Biochemist: The starting design is a 120-residue nanobody against the small subunit of assimilatory nitrite reductase [NAD(P)H] from Planctomycetota. Residues are numbered sequentially, without an antibody scheme.

The target: MAEFENVGKVDDFDLNVGRAVPVDGRMVAVFRTDEGWYAIDDLCPHMGASLAEGHVEDATVTCPWHAWRFCIKDGTWEDNPRTKVDAFEVKVEGDDVWVREKTDPASE

The nanobody: QVQLVESGGGLVQAGGSLRLSCAASGFTTEESGMGWYRQAPGKQRELVAAIDSDGYSAYADFVEGRFTISRGNAKNTVYLQMNSLSVEDTAVYYCATAVLTEDLLFKAYWGQGTQVTVSS

A model of the two together, with the target as the first chain:
């Protein structure tokens, strides 16, 4: 089982602004929203731009270089929904933010 | 097993040149792009240059024509030729790729980085 890694404090994350953090040797874009906390791979698969630097609207982040769009909740590529980037589990305890790889087969 | 290993970093005087190499193993690059990124102390990692599977390349604005990304003949090595270096180019340089799996999941892979230091 992957272990949670502490990626910072709640106050380090601005509402609807992504923040790229290292998790287990990968860069992960973490998003704080009104609906909750979400995280996906930071590397846009087209040309490698940072998804954390993208515009977030309606649970969708737009890659800043070529405008590919991904669901921040599950990593789905919006223009080709059969394809996605990796998604990560986020847990907030007190004022700490924790992230891990999703290794649990119970996802819906 | 996908692995990326950067090399070619070092100390260079301002105005000088370096050529970085990224050696890839464990995948074919025909279905993925590769890119170079950098991270200076206290700053976020930023994209420098990328090359896609068709050989089309793109560069961050700050490159200003000074760097060239290219793919080696065997297509498992990517280079970054860096000319006219300035102190502001000092950073750890990383290569990365996103590889599409048979399950239609893009998996991101990063190298360990190579230090570039530009002295004035």
């Amino acid at each position: 089982m992957a272990e949670f890694e502490n990626v910072g404090k709640v106050d380090d994350f601005d509402l609807n602004v992504g923040r790229a953090v290292p998790v287990d040797g990968r860069m992960v874009a973490v998003f704080r929203t009104d609906e909750g906390w979400y995280a996906i791979d930071d590397l846009c698969p087209h040309m490698g731009a940072s998804l954390a630097e993208g515009h977030v609207e309606d649970a969708t982040v737009t890659c800043p270089w070529h405008a590919w769009r991904f669901c921040i909740k599950d990593g789905t590529w919006e223009d080709n929904p059969r394809t996605k980037v990796d998604a990560f589990e986020v847990k907030v305890e007190g004022d700490d933010v924790w992230v891990r790889e999703k290794t649990d087969p119970a996802s819906e | 097993q996908v692995q990326l290993v950067e090399s070619g970093g070092g100390l260079v005087q301002a105005g000088g040149s370096l050529r970085l190499s990224c050696a890839a193993s464990g995948f074919t690059t025909e279905e993925s792009g590769m890119g170079w990124y950098r991270q200076a102390p206290g700053k976020q990692r930023e994209l420098v240059a990328a090359i896609d599977s068709d050989g089309y390349s793109a560069y961050a604005d700050f490159v200003e024509g000074r760097f060239t990304i290219s793919r080696g003949n065997a297509k498992n090595t990517v280079y970054l030729q860096m000319n006219s270096l300035s102190v502001e180019d000092t950073a750890v340089y990383y290569c990365a790729t996103a590889v599409l799996t048979e399950d239609l999941l893009f998996k991101a892979y990063w190298g360990q980085g190579t230090q570039v230091t530009v002295s004035s």

How does it sit?

Structural biologist: Structures and effects here all come from comparing computed predictions, not from measurements. The binder's CDR3 runs along a target loop, R82 to D86, and reaches target L43 and P45. CDR2 meets target M47 and W65, while framework residues Y37, R45, L47 and W110 together cover target M27, L43, G48 and W65.

Biochemist: Each variant makes swaps in the best binder so far, the template. What about L104→F?

Structural biologist: L104 rests against target R82 and shares a backbone hydrogen bond with K84. The swap is predicted to be harmless but no gain, so leucine stays. Phenylalanine keeps both contacts and adds target T83, suggesting that the backbone matters more here than the side chain.

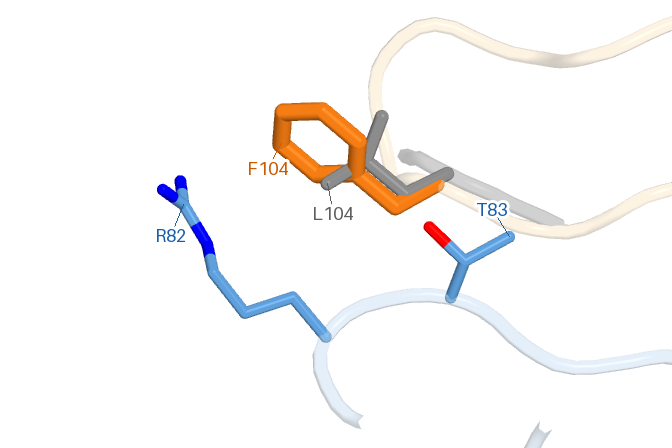
L104→F near R82 and T83, with the old side chain gray, the new one orange and target residues blue. In every panel, a dashed line is a polar contact in that particular model; some don't hold up in repeat predictions, and the text doesn't count them.

Biochemist: And G33→N with A108→R?

Structural biologist: G33, in CDR1, has no steady partner; A108, in CDR3, touches target L43. The variant scores below the template. It cannot be placed reliably, and either swap could be responsible.

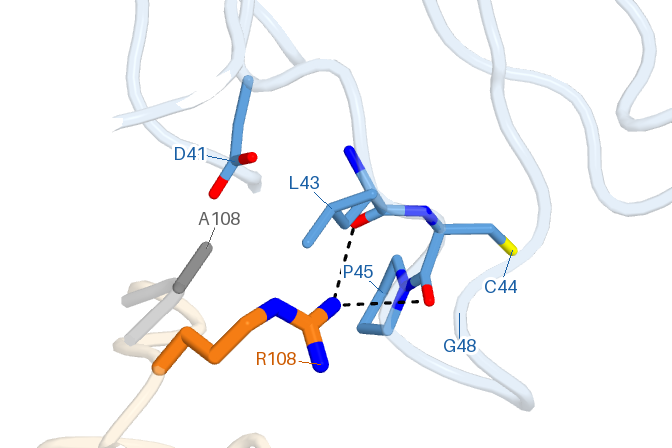
A108→R near target D41, L43 and P45.

Biochemist: What does A108→R do alone?

Structural biologist: It replaces the same methyl group against target L43, and the predicted effect is negative. The pose is uncertain, but a long, charged side chain probably fits poorly against that leucine.

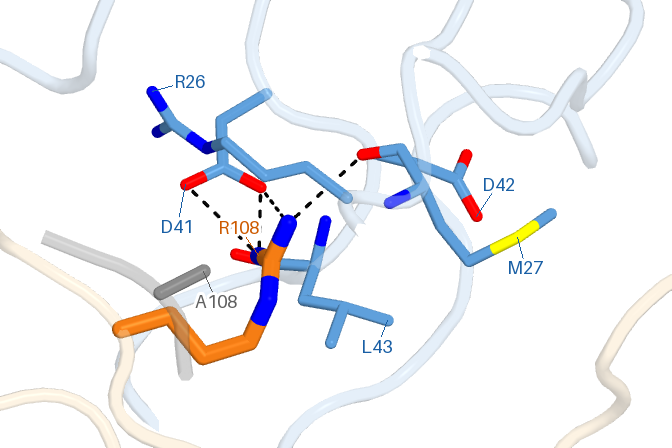
A108→R with target R26, M27, D41 and L43.

Biochemist: How about A98→N?

Structural biologist: A98, in CDR3, touches target P45. The variant scores level with the template and is not kept. Asparagine contacts target L43 and P45 and hydrogen-bonds to the L43 backbone, but binder A96 loses its L43 contact, perhaps cancelling the gain.

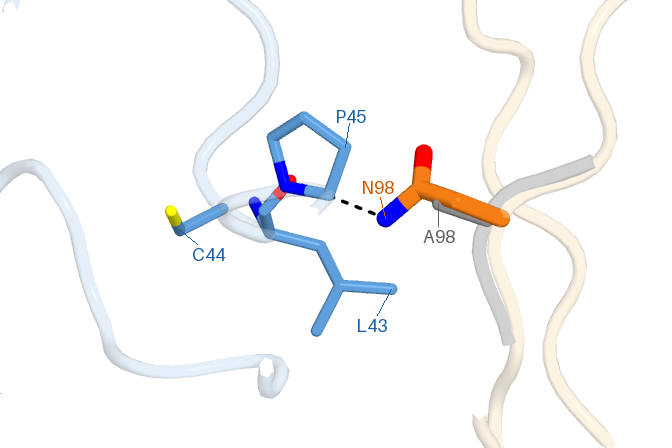
A98→N beside target L43, C44 and P45.

Biochemist: And L105→E?

Structural biologist: L105 lies along target K84, V85 and D86. The swap is predicted to be very harmful, leaving no dependable pose. Glutamate may sacrifice nonpolar contact while bringing a negative charge near D86.

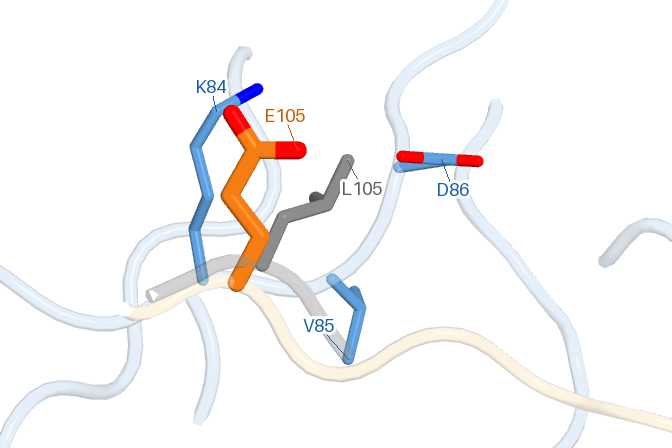
L105→E beside target K84, V85 and D86.

Biochemist: What happens with A58→I, T97→M, A98→F and F106→I together?

Structural biologist: A58 touches target W65, T97 grazes L43, and A98 meets P45. F106 nestles among target P45, T83 and V85, its backbone bonded to K84. This variant scores far below the template, with no clear placement. Crowding or loss of the F106 ring could explain it, but no swap is isolated.

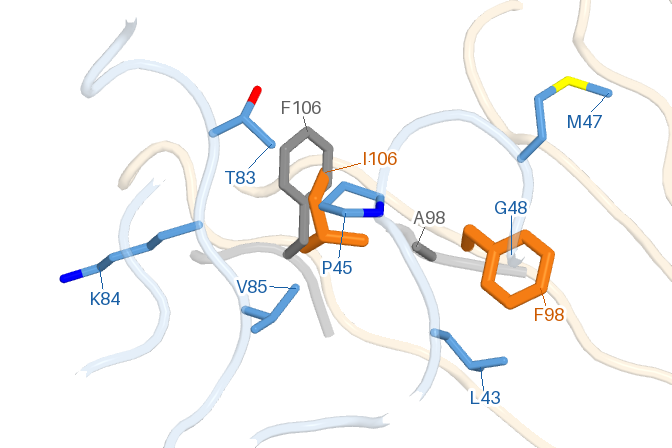
F106→I and A98→F near target L43, P45, T83 and V85.

Biochemist: And D52→W, A58→F, Y59→L and K107→Q?

Structural biologist: D52 contacts target M47, A58 meets W65, and Y59 only brushes it. K107 forms a salt bridge with target D86, though it also lies near the positive R26. The combination badly underperforms in silico. Its pose is unreliable, so extra CDR2 bulk and the missing salt bridge are only suspects.

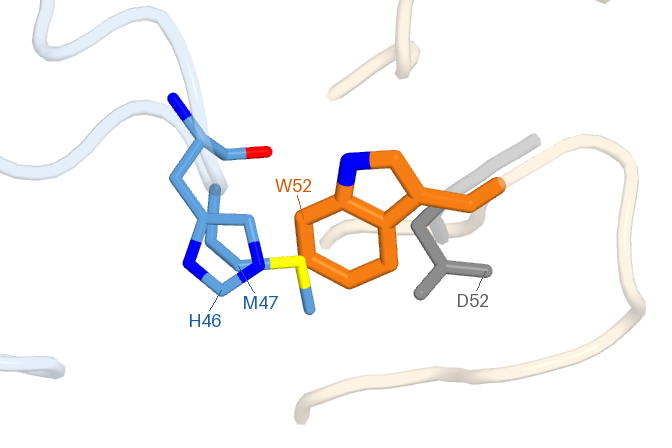
D52→W near target H46 and M47, with the variant laid onto the earlier design's pose.

Biochemist: What about S57→T, A58→R, L104→F and L105→I?

Structural biologist: S57 skims target M47, A58 touches W65, L104 meets R82 and K84, and L105 spans K84 to D86. The predicted effect is positive, and this becomes the template. R58 keeps the W65 contact and hydrogen-bonds to its backbone. T57 and F104 behave like their predecessors, while I105 loses target V85. New hydrogen bonds join the backbone of binder F106 to target D86, and that of A108 to D41. CDR3 may be better seated, though no single swap can take the credit.

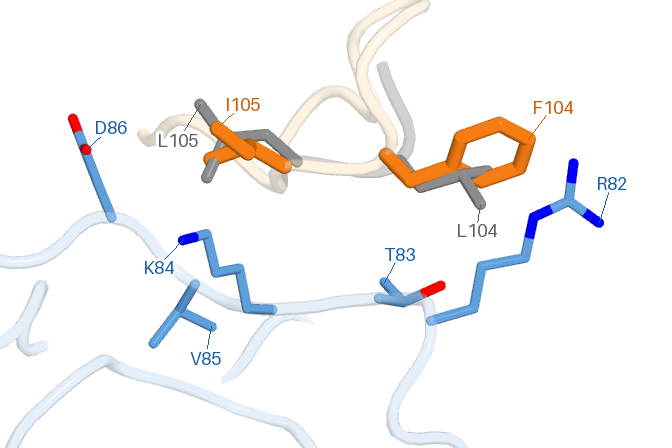
L105→I and L104→F along target R82 to D86.

Biochemist: From there, A50→Y with F104→Y?

Structural biologist: A50, in CDR2, touches target M47; F104 contacts R82 and the K84 backbone. The pair is predicted to be helpful, and both carry forward. Y50 reaches target G48 as well as M47. Y104 keeps only the backbone bond, while binder K107 settles against target D86. Broader coverage by Y50 is a plausible cause, but the swaps are not separated.

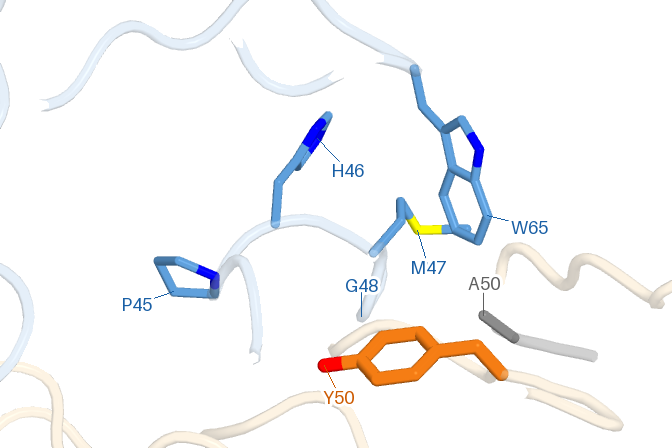
A50→Y near target M47, G48 and W65.

Biochemist: How does A108→R fare on this template?

Structural biologist: A108 now has its backbone bond to target D41 alongside the L43 contact. The predicted effect is strongly negative, and the placement becomes doubtful. Arginine may pry this close approach apart.

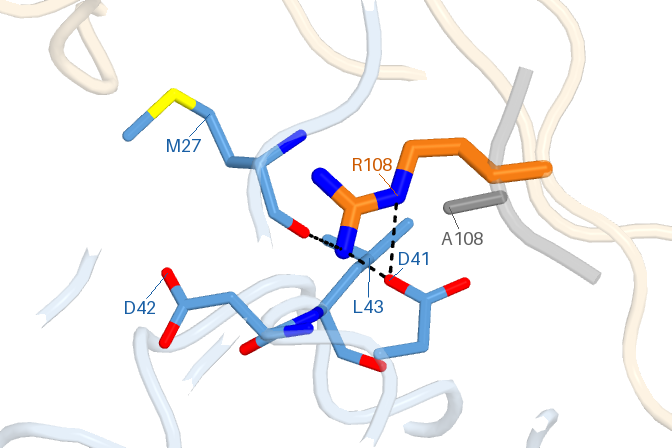
A108→R near target M27, D41 and L43.

Biochemist: And Y104→H with F106→R?

Structural biologist: Y104 bonds to the target K84 backbone. F106 lies among target P45, T83 and V85, with backbone bonds to K84 and D86. The variant scores far below the template and lacks a trustworthy pose. I suspect the charge introduced into a largely nonpolar site, although histidine may contribute.

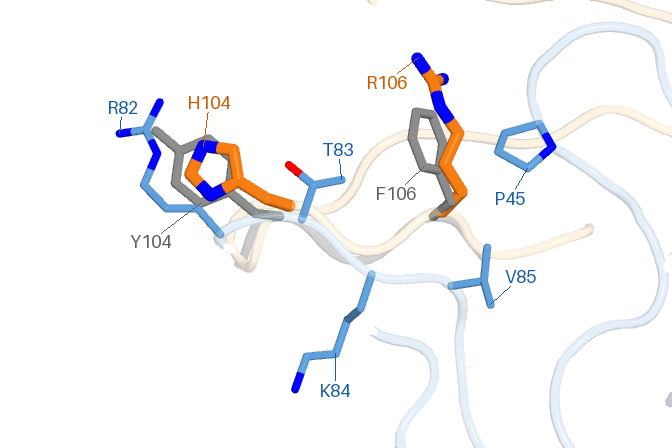
F106→R and Y104→H near target P45, R82 and V85, with the variant laid onto the earlier design's pose.

Biochemist: What of R58→K, A98→V, F106→L and A108→R?

Structural biologist: R58 leans on target W65, A98 on P45, F106 on P45 and the T83 to D86 stretch, and A108 on D41 and L43. Together the swaps are predicted to be very harmful, and no reliable arrangement emerges. A108→R could account for that alone, so we learn little about the others.

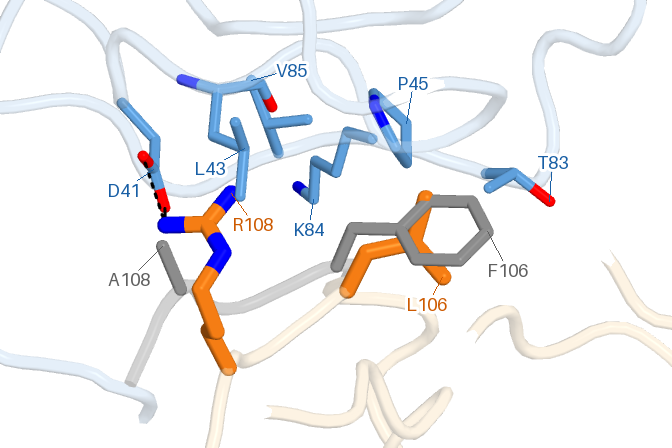
F106→L and A108→R near target D41, L43, P45 and V85.

Biochemist: And I51→N?

Structural biologist: I51, in CDR2, makes no consistent target contact. The variant outperforms the template in silico and replaces it. Asparagine has no steady partner either, so the contacts do not explain the gain.

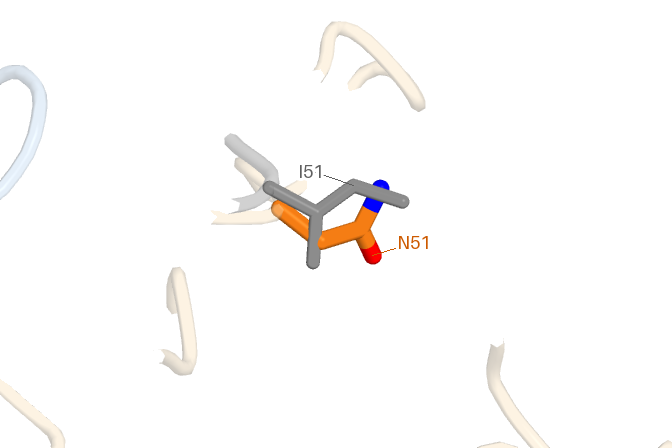
I51→N, with no target residue close enough to draw.

Biochemist: With N51 in place, what does A108→R do?

Structural biologist: Here A108 sits against target D41 and L43, its backbone hydrogen-bonded to R26 and D41. The swap scores far below the template, with the pose unresolved. Even with an aspartate nearby, there seems to be no room for arginine.

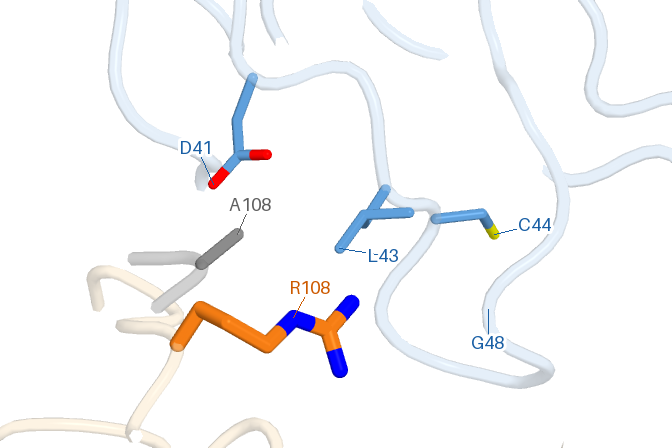
A108→R beside target D41, L43 and C44.

Biochemist: And E31→D together with A108→R?

Structural biologist: E31, in CDR1, has no lasting target contact, and A108 sits as just described. The predicted effect is strongly negative. The complex is again ill defined, with no sign that the shorter acid compensates for arginine.

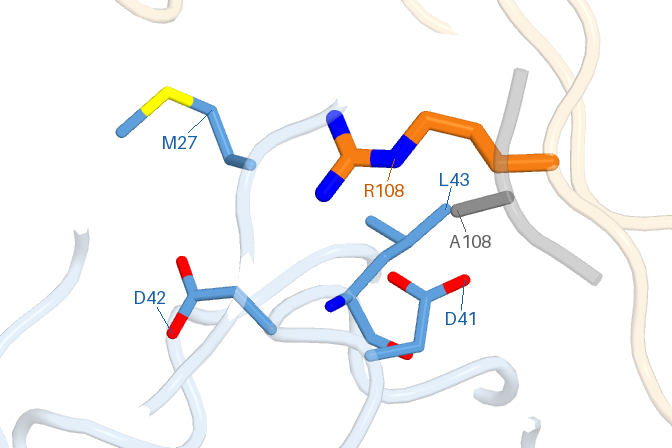
A108→R with target M27, D41, D42 and L43.

Biochemist: What about A98→V alone?

Structural biologist: A98 touches only target P45. The swap is predicted to be helpful and joins the template. Valine spans target L43 and P45; binder F106 gains target W77, while A108 loses its packing against D41. Asparagine also reached L43 on an earlier template without benefit, so a compact, nonpolar side chain may suit this patch better.

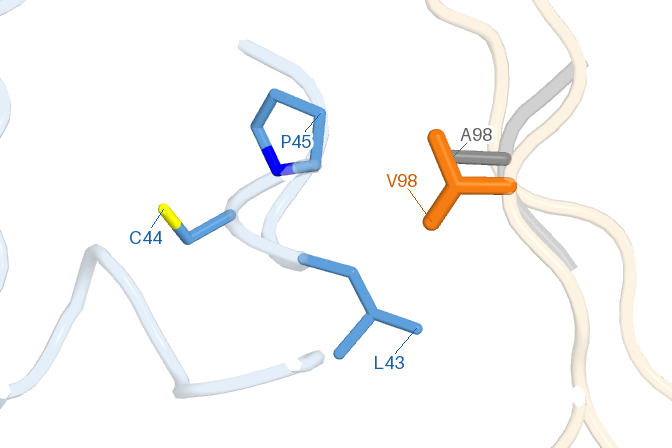
A98→V beside target L43, C44 and P45.

Biochemist: And R58→W?

Structural biologist: R58 lies against target W65. The variant underperforms in silico. Tryptophan still meets W65, but binder Y50 loses target G48, so the rigid ring may disturb its neighbour.

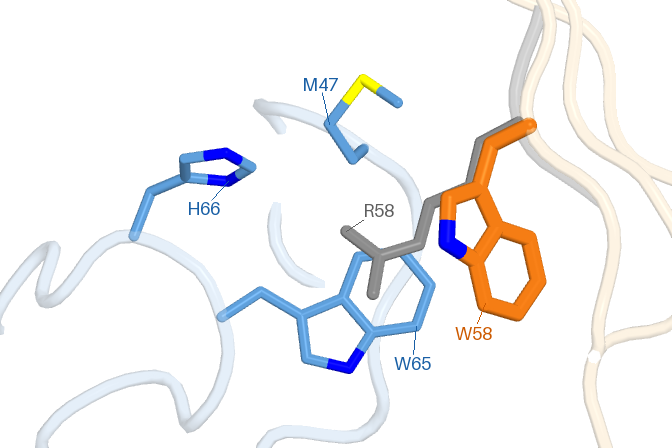
R58→W near target M47, W65 and H66.

Biochemist: How about K107→Y with A108→Y?

Structural biologist: K107 contacts target D86, while A108 touches L43 and bonds to D41. The pair is predicted to be very harmful and cannot be positioned with confidence. Bulk at 108 and loss of the positive charge near D86 are both plausible causes.

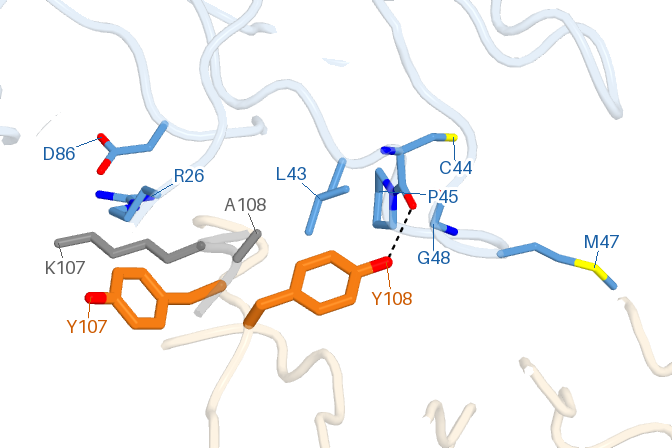
A108→Y and K107→Y near target R26, L43 and D86.

Biochemist: And Y104→L?

Structural biologist: In this template Y104 touches target R82 and T83, hydrogen-bonds to R82, and retains its backbone bond with K84. The predicted effect is neutral, so tyrosine stays. Leucine keeps just the R82 packing and the backbone bond, again suggesting that the extra side-chain contacts add little.

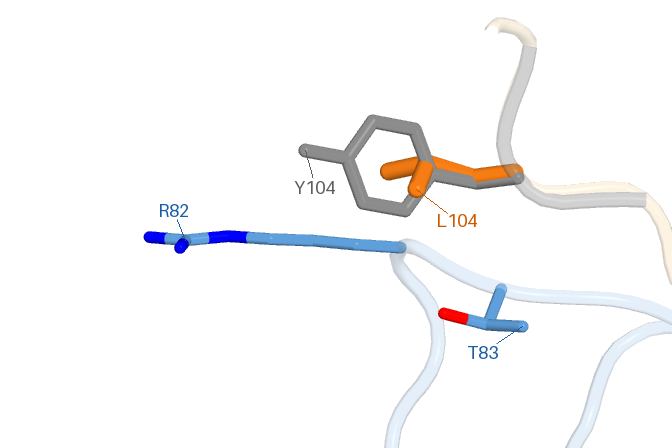
Y104→L beside target R82 and T83.

Biochemist: Which design is best overall?

Structural biologist: The one carrying A50→Y, I51→N, S57→T, A58→R, A98→V, L104→Y and L105→I. It scores far above the start, and its interface is predicted with confidence.

Its sequence: QVQLVESGGGLVQAGGSLRLSCAASGFTTEESGMGWYRQAPGKQRELVAYNDSDGYTRYADFVEGRFTISRGNAKNTVYLQMNSLSVEDTAVYYCATVVLTEDYIFKAYWGQGTQVTVSS

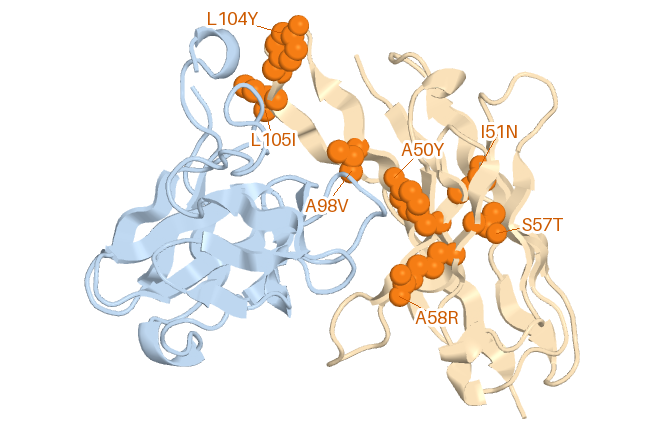
The final complex, with the target pale blue, the binder pale orange and side chains that differ from the start as orange spheres.

Biochemist: So what does this target want from a binder?

Structural biologist: The predictions favor a CDR3 whose backbone hydrogen-bonds to target K84, D86 and D41, with nonpolar side chains over L43 and P45. That means a compact valine at 98, a small alanine at 108 and probably phenylalanine at 106, though F106 was only replaced alongside other swaps. They favor leucine or isoleucine at 105, and the best design keeps K107 beside target D86. Position 104 accepts leucine, phenylalanine or tyrosine.

In CDR2, the favored combination has tyrosine at 50 over target M47 and G48, arginine at 58 against W65, and the unexplained asparagine at 51. Framework Y37, R45, L47 and W110 complete the interface but were never varied. The predictions argue against glutamate at 105, tryptophan at 58 and, most consistently, arginine at 108, where other bulky side chains are probably best avoided too.